The target is the divalent-cation tolerance protein CutA from Alcaligenes endophyticus.

Target sequence: MADNEQKNSTYDFSLTINELDSNAVLLVMTTVPDMMLAKRIAHYIVEEGLAACANLGQVGLSMYMWQGELQGSEEVSLTFKTTVARVPELAERLRSLHPYELPELLCVPVLGGYASYIDWVRTSTAAS

Starting nanobody, numbered sequentially along the chain: EVQLVESGGGLVQAGGSLRLSCVASGITVSRVGMAWYRQPPGNERDWVATIARDEILYADSVKGRFTVSRDNAKNTLYLQMNSLEPEDTATYYCWDAETKIWGQGTLVTVSS

All structures and binding effects described here are computed, and none has been measured.

As for A52L+L57K, the binder ends up with far worse predicted binding. In the starting CDR2, A52 rests against target L97, and L57 against target L37 and Y44. The mutant has no reliable docking arrangement. Extra bulk at 52 or a charge on that hydrophobic patch could each be responsible.

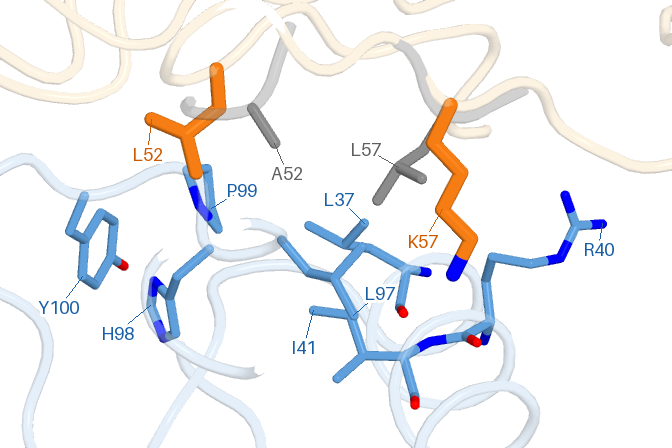
L57K and A52L are overlaid on the earlier pose near target L37, R40 and L97, with old side chains gray, new ones orange and target residues blue. Each close-up shows one of several predicted models, with close polar atoms joined by dashes; a bond that most other predictions lack is treated as absent in the text.

It is through R53N that the binder is next modified, and its predicted affinity rises. The arginine forms a salt bridge with target E92 but also sits near the like charge of target R95. Asparagine gives up both and hydrogen-bonds to the target backbone at R95, H98 and Y100, while binder D54 gains a salt bridge with R95. A compact amide seems well suited to the exposed backbone where this helix ends. The mutant becomes the current lead.

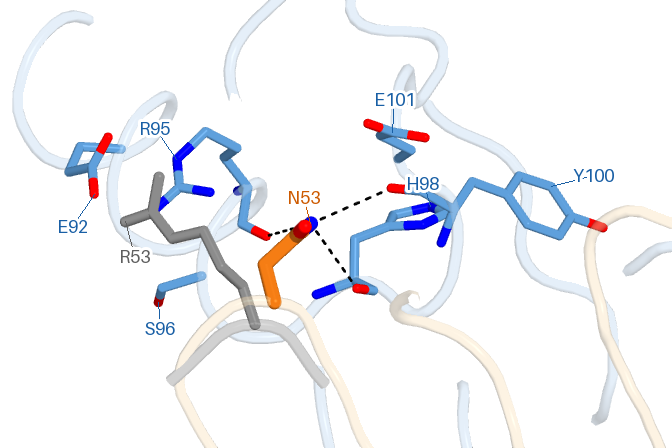
R53N is shown with target E92, R95, S96, H98 and Y100.

Taken on its own, V32I appears to disfavor predicted binding strongly. V32, in CDR1, leans on target P99. Isoleucine adds just one carbon, yet the complex can no longer be placed with confidence. Room may be limited here, though the contacts do not establish why.

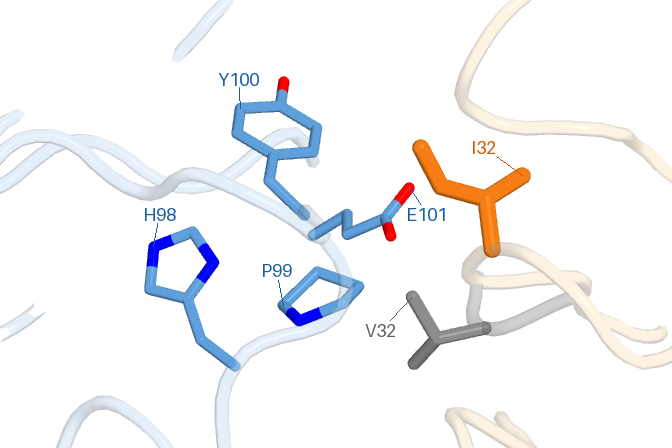
V32I is overlaid on the earlier pose beside target H98, P99, Y100 and E101.

Should N53F be adopted, the target is expected to be held far more weakly. A phenyl ring cannot make the asparagine's side-chain hydrogen bonds to the target backbone, and it needs more space. Either could explain why no dependable binding mode emerges.

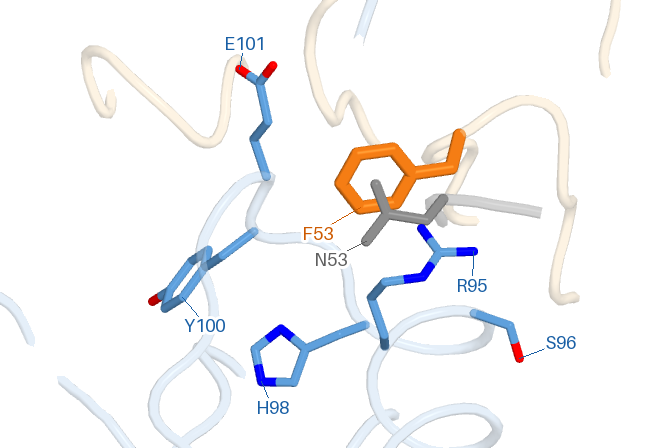
N53F is overlaid on the earlier pose near target R95, S96, H98 and Y100.

As for T50W+D54H, modelled binding ends up much worse. Binder T50 only grazes target L37 and P99, while D54 pairs with target R95 and lies against S96. The swaps add a large ring and remove that charge pair. With the resulting pose uncertain, their effects cannot be separated.

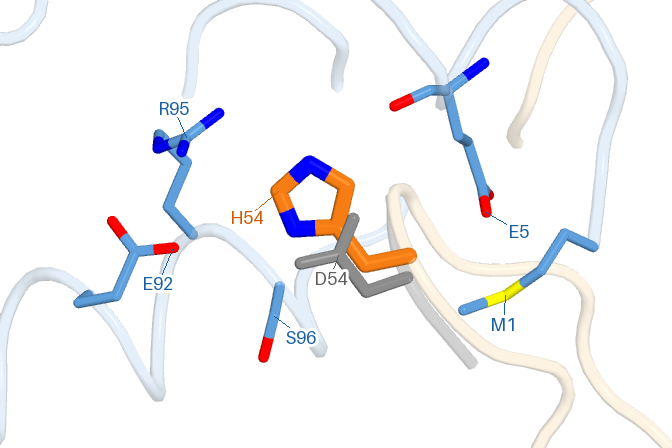
D54H is shown with target residues including E92, R95 and S96.

With D54Y as the sole modification, predicted affinity falls sharply and no convincing complex forms. Removing the aspartate should ease repulsion from target E92, but it also sacrifices the salt bridge with target R95. A short acid seems to be worth that repulsion.

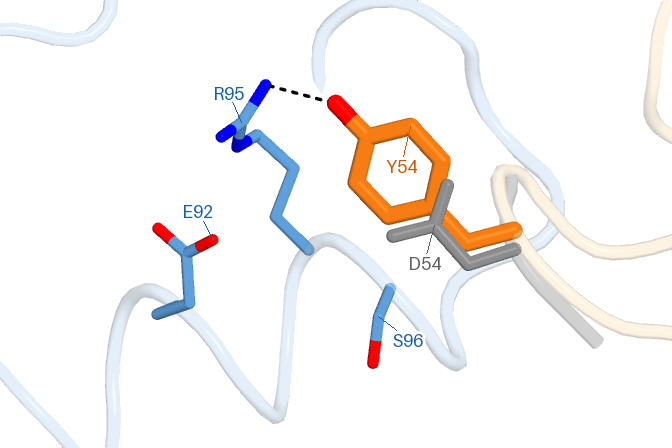
D54Y is shown with target E92, R95 and S96.

By itself, G33R appears highly unfavorable to computed binding. Binder G33 brushes target P99. The arginine reaches both P99 and E101, but forms no salt bridge, and binder A97 loses its contact with target Y100. A long side chain here may push the neighboring CDR3 out of place.

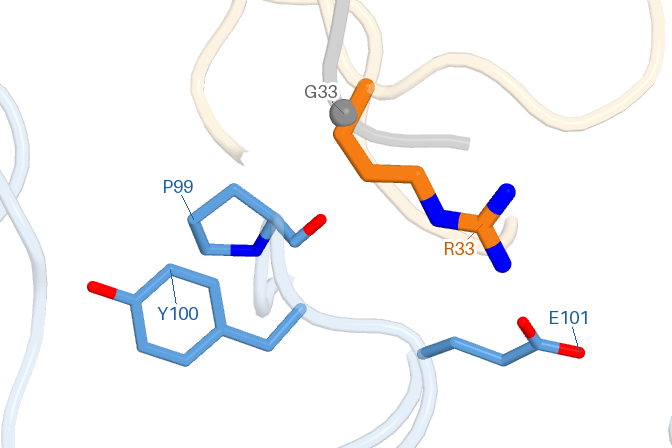
G33R is shown with target P99, Y100 and E101.

Should V32P+K100R be adopted, the target is predicted to be held more tightly. Proline shifts the contact of binder position 32 from target P99 to E101. In CDR3, K100 merely rests on target S73; arginine keeps that contact and adds a salt bridge with target E75 and hydrogen bonds to the E74 backbone and to Y100. Its broad guanidinium group plausibly bridges strand and loop better than lysine can, though the proline may also contribute. Both swaps enter the current lead.

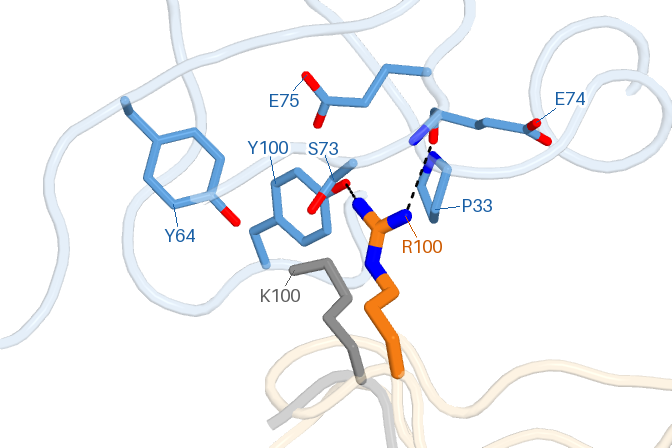
K100R is shown with target S73, E74, E75 and Y100.

As for A52I+Y58W, the binder ends up far worse in predicted binding. Its A52 fits against target L97 and H98, and Y58 hydrogen-bonds through its backbone to target R40. The mutant finds no trustworthy pose. Crowding at 52 would agree with the earlier leucine mutant, but the tryptophan cannot be ruled out.

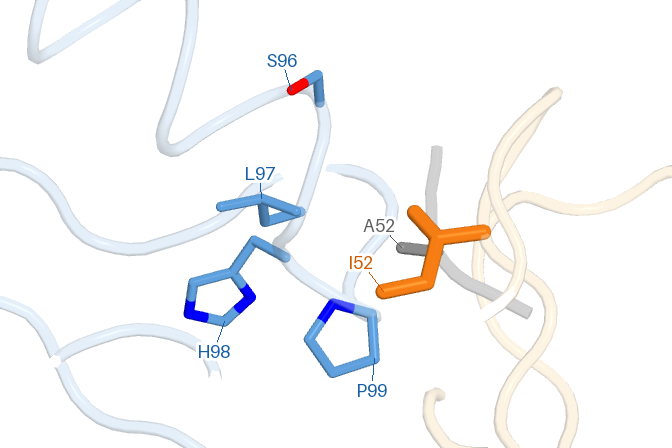
A52I is shown with target S96, L97, H98 and P99.

When the binder is modified through R31K+N53E, its expected affinity drops steeply, and its placement becomes uncertain. In the current lead, R31 forms a salt bridge with target E101, which lysine could in principle keep. Glutamate at 53 is the likelier problem, since it lacks the amide's ability to donate hydrogen bonds to backbone carbonyls, although this mutant does not isolate it.

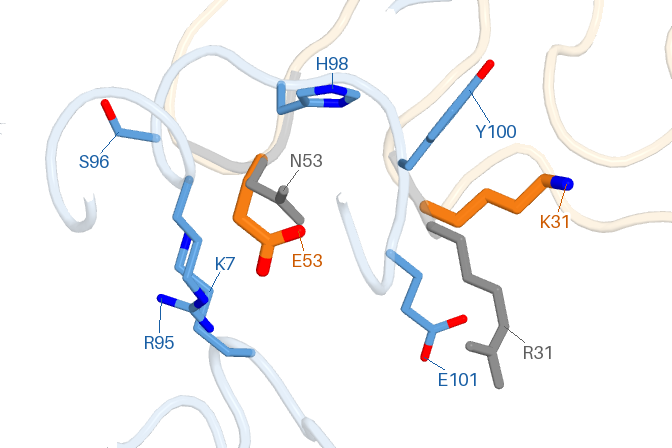
N53E and R31K are shown near target R95, H98, Y100 and E101.

Taken together, A52H+R100N appear to disfavor modelled binding heavily, leaving no well-defined complex. Histidine puts a ring where binder A52 meets target L97 and H98. Asparagine is uncharged and probably too short to reproduce the arginine's bonds to target E74, E75 and Y100.

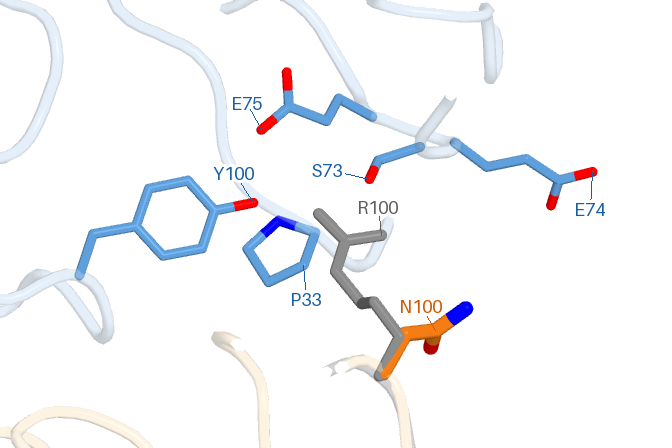
R100N is overlaid on the earlier pose near target S73, E74, E75 and Y100.

Should G33D+A97R be adopted, the predicted hold on the target will be far weaker. In the current lead, G33 makes a backbone hydrogen bond with target P99, and A97 touches target Y100. Both swaps put larger, charged side chains against this loop, which may explain the lack of a credible pose.

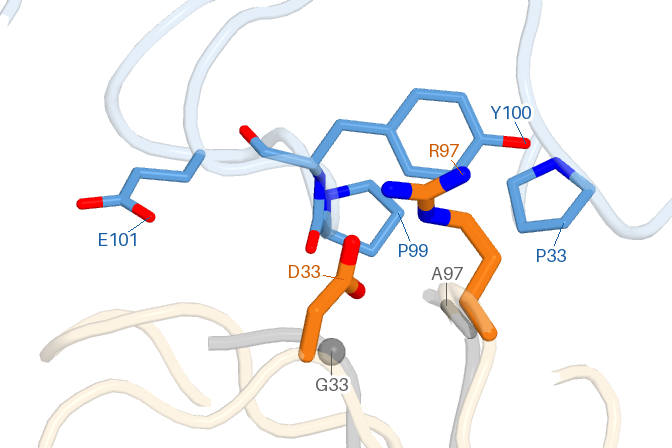
A97R and G33D are overlaid on the earlier pose near target P33, P99, Y100 and E101.

As for R100D, predicted binding ends up worse. The aspartate keeps no lasting contact with the target, so the arginine's links to target S73, E74, E75 and Y100 disappear, and binder E55 also leaves target L97. A short acid seems a poor match for this acidic strand, supporting a role for the arginine.

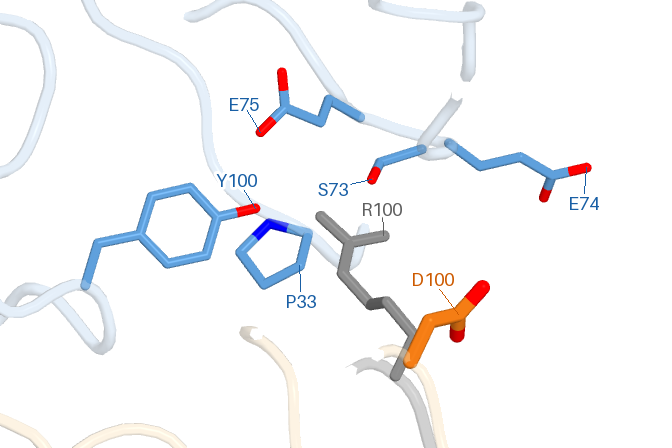
R100D is shown with target S73, E74, E75 and Y100.

Modified through D54Y+A97F, the binder sees its computed affinity fall a long way. Y54 still lies against target S96 and hydrogen-bonds to R95, but the salt bridge is gone. F97 meets target P33 and D34 instead of Y100. Binder W95 loses target P33, N53 loses its packing against R95, and R100 loses its salt bridge with E75. The rings seem to displace existing contacts, and D54Y has already fared badly alone.

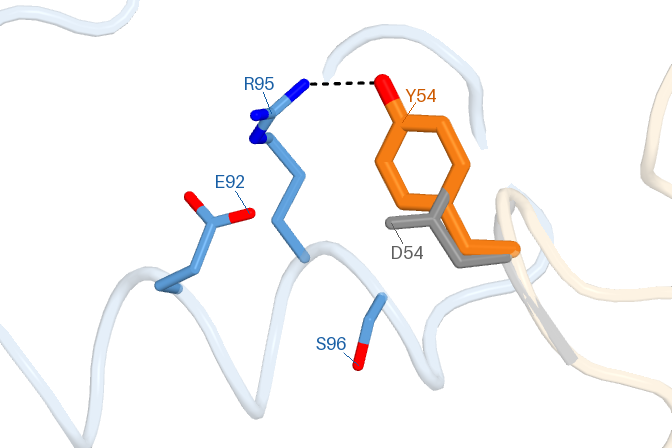
D54Y is shown beside target E92, R95 and S96.

As a pair, T28S+A52G appear to favor binding in the prediction. Binder position 28 has no stable target contact before or after. Glycine at 52 trades alanine's firmer contact with target L97 and H98 for light touches along S96 to P99. Binder P32 now also reaches target P99, and E55 gains a backbone hydrogen bond with target S96, although R100 loses its salt bridge with E75. Removing the methyl group may let the backbones settle closer, but neither swap is tested alone. Both join the current lead.

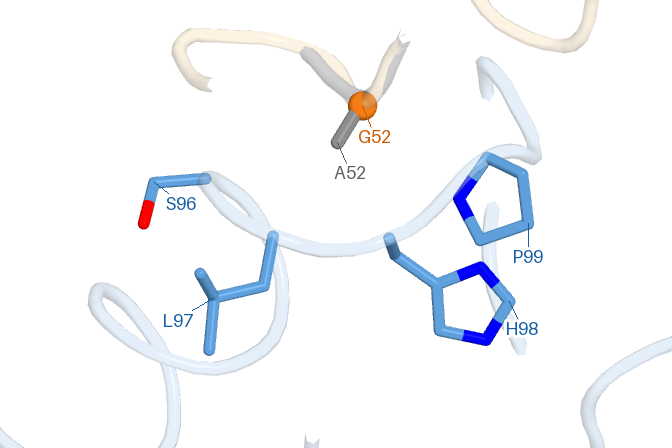
A52G is shown with target S96, L97, H98 and P99.

Should L57I+E98K be adopted, the target is expected to be held about equally tightly. Isoleucine keeps leucine's contacts with target L37, R40 and L97 but misses Y44, and binder Y58 loses its hydrogen bond to R40. Binder E98 has no steady partner, whereas K98 pairs with target E101. Binder R31 also pairs with E101, and T50 gains target P99. Gains and losses may cancel, and neither swap is kept.

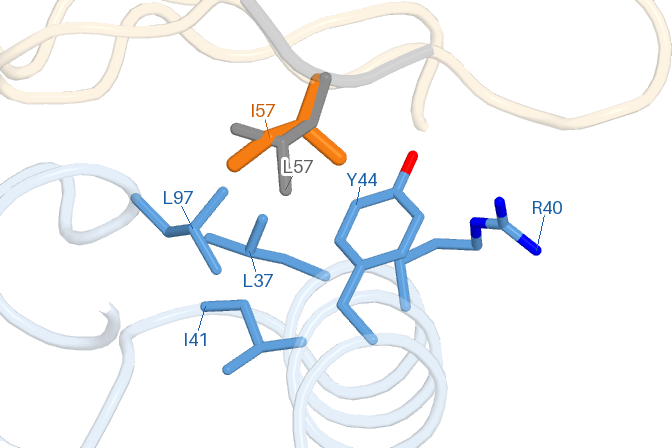
L57I is shown with target L37, R40, Y44 and L97.

As for D54G+A97R, the binder ends up with much poorer predicted binding. Glycine retains the backbone hydrogen bond to target S96 but loses the salt bridge with R95. Binder R97 pairs with target E75 and hydrogen-bonds to Y100, while binder R100 loses its hydrogen bonds to E74 and Y100. The two arginines seem to compete for one site, so the new bonds may do little to offset the loss at 54.

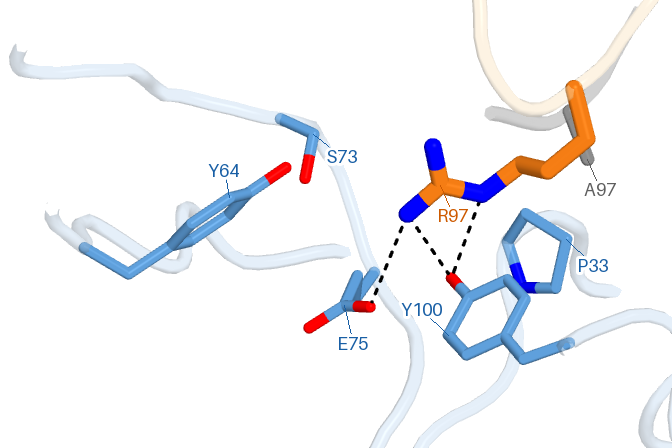
A97R is shown with target P33, S73, E75 and Y100.

It is through L57D+R100L that the binder is modified here, and its predicted affinity plunges, with no secure pose. Aspartate brings a charge to the largely hydrophobic patch that L57 covers, formed by target L37, R40, Y44 and L97. Leucine cannot make the arginine's hydrogen bonds to target E74 and Y100. Either mismatch could account for the result.

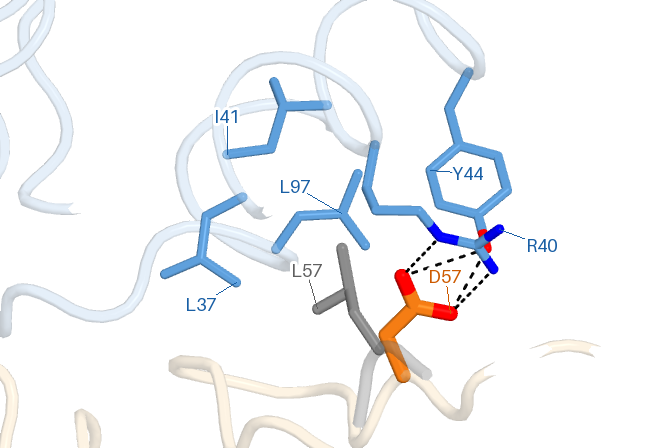
L57D is shown with target L37, R40, I41, Y44 and L97.

The best design overall carries T28S+V32P+A52G+N53 in place of R53, along with K100R. It is predicted to bind far better than the starting nanobody, with moderate confidence in the modelled interface.

Final sequence: EVQLVESGGGLVQAGGSLRLSCVASGISVSRPGMAWYRQPPGNERDWVATIGNDEILYADSVKGRFTVSRDNAKNTLYLQMNSLEPEDTATYYCWDAETRIWGQGTLVTVSS

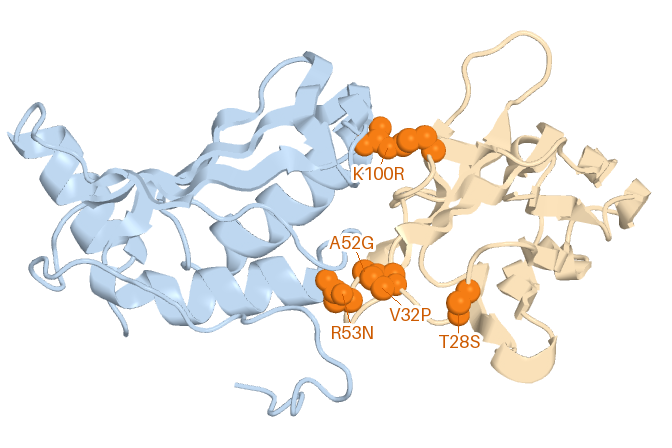
The final complex is shown with the target pale blue, the binder pale orange and the side chains that differ from the start as orange spheres.

The predictions favor a binder that fits closely along target R95 to E101, where a helix gives way to a loop. The clearest preferences are asparagine at binder position 53, to hydrogen-bond with the target backbone, and aspartate at 54, to pair with target R95. Around them, compact residues are favored: proline at 32, glycine at 33 and 52, and alanine at 97, though the evidence for 32, 52 and 97 rests largely on paired swaps.

On one flank, the predictions favor an aliphatic side chain at binder 57 against target L37, Y44 and L97. Nearby, the final model has binder E55 and D60 paired with target R93 and R40, while binder Y37, W47 and W95 cover target P33, D34 and M36; none of these binder residues was varied. On the other flank, arginine at binder 100 is favored, reaching target S73, E74 and Y100 even without a salt bridge to E75. The changes to avoid are added bulk against the central loop, a charge at 57, loss of the acid at 54 and an acid at 100. Here, a new contact appears to be worth little if it displaces those already in place.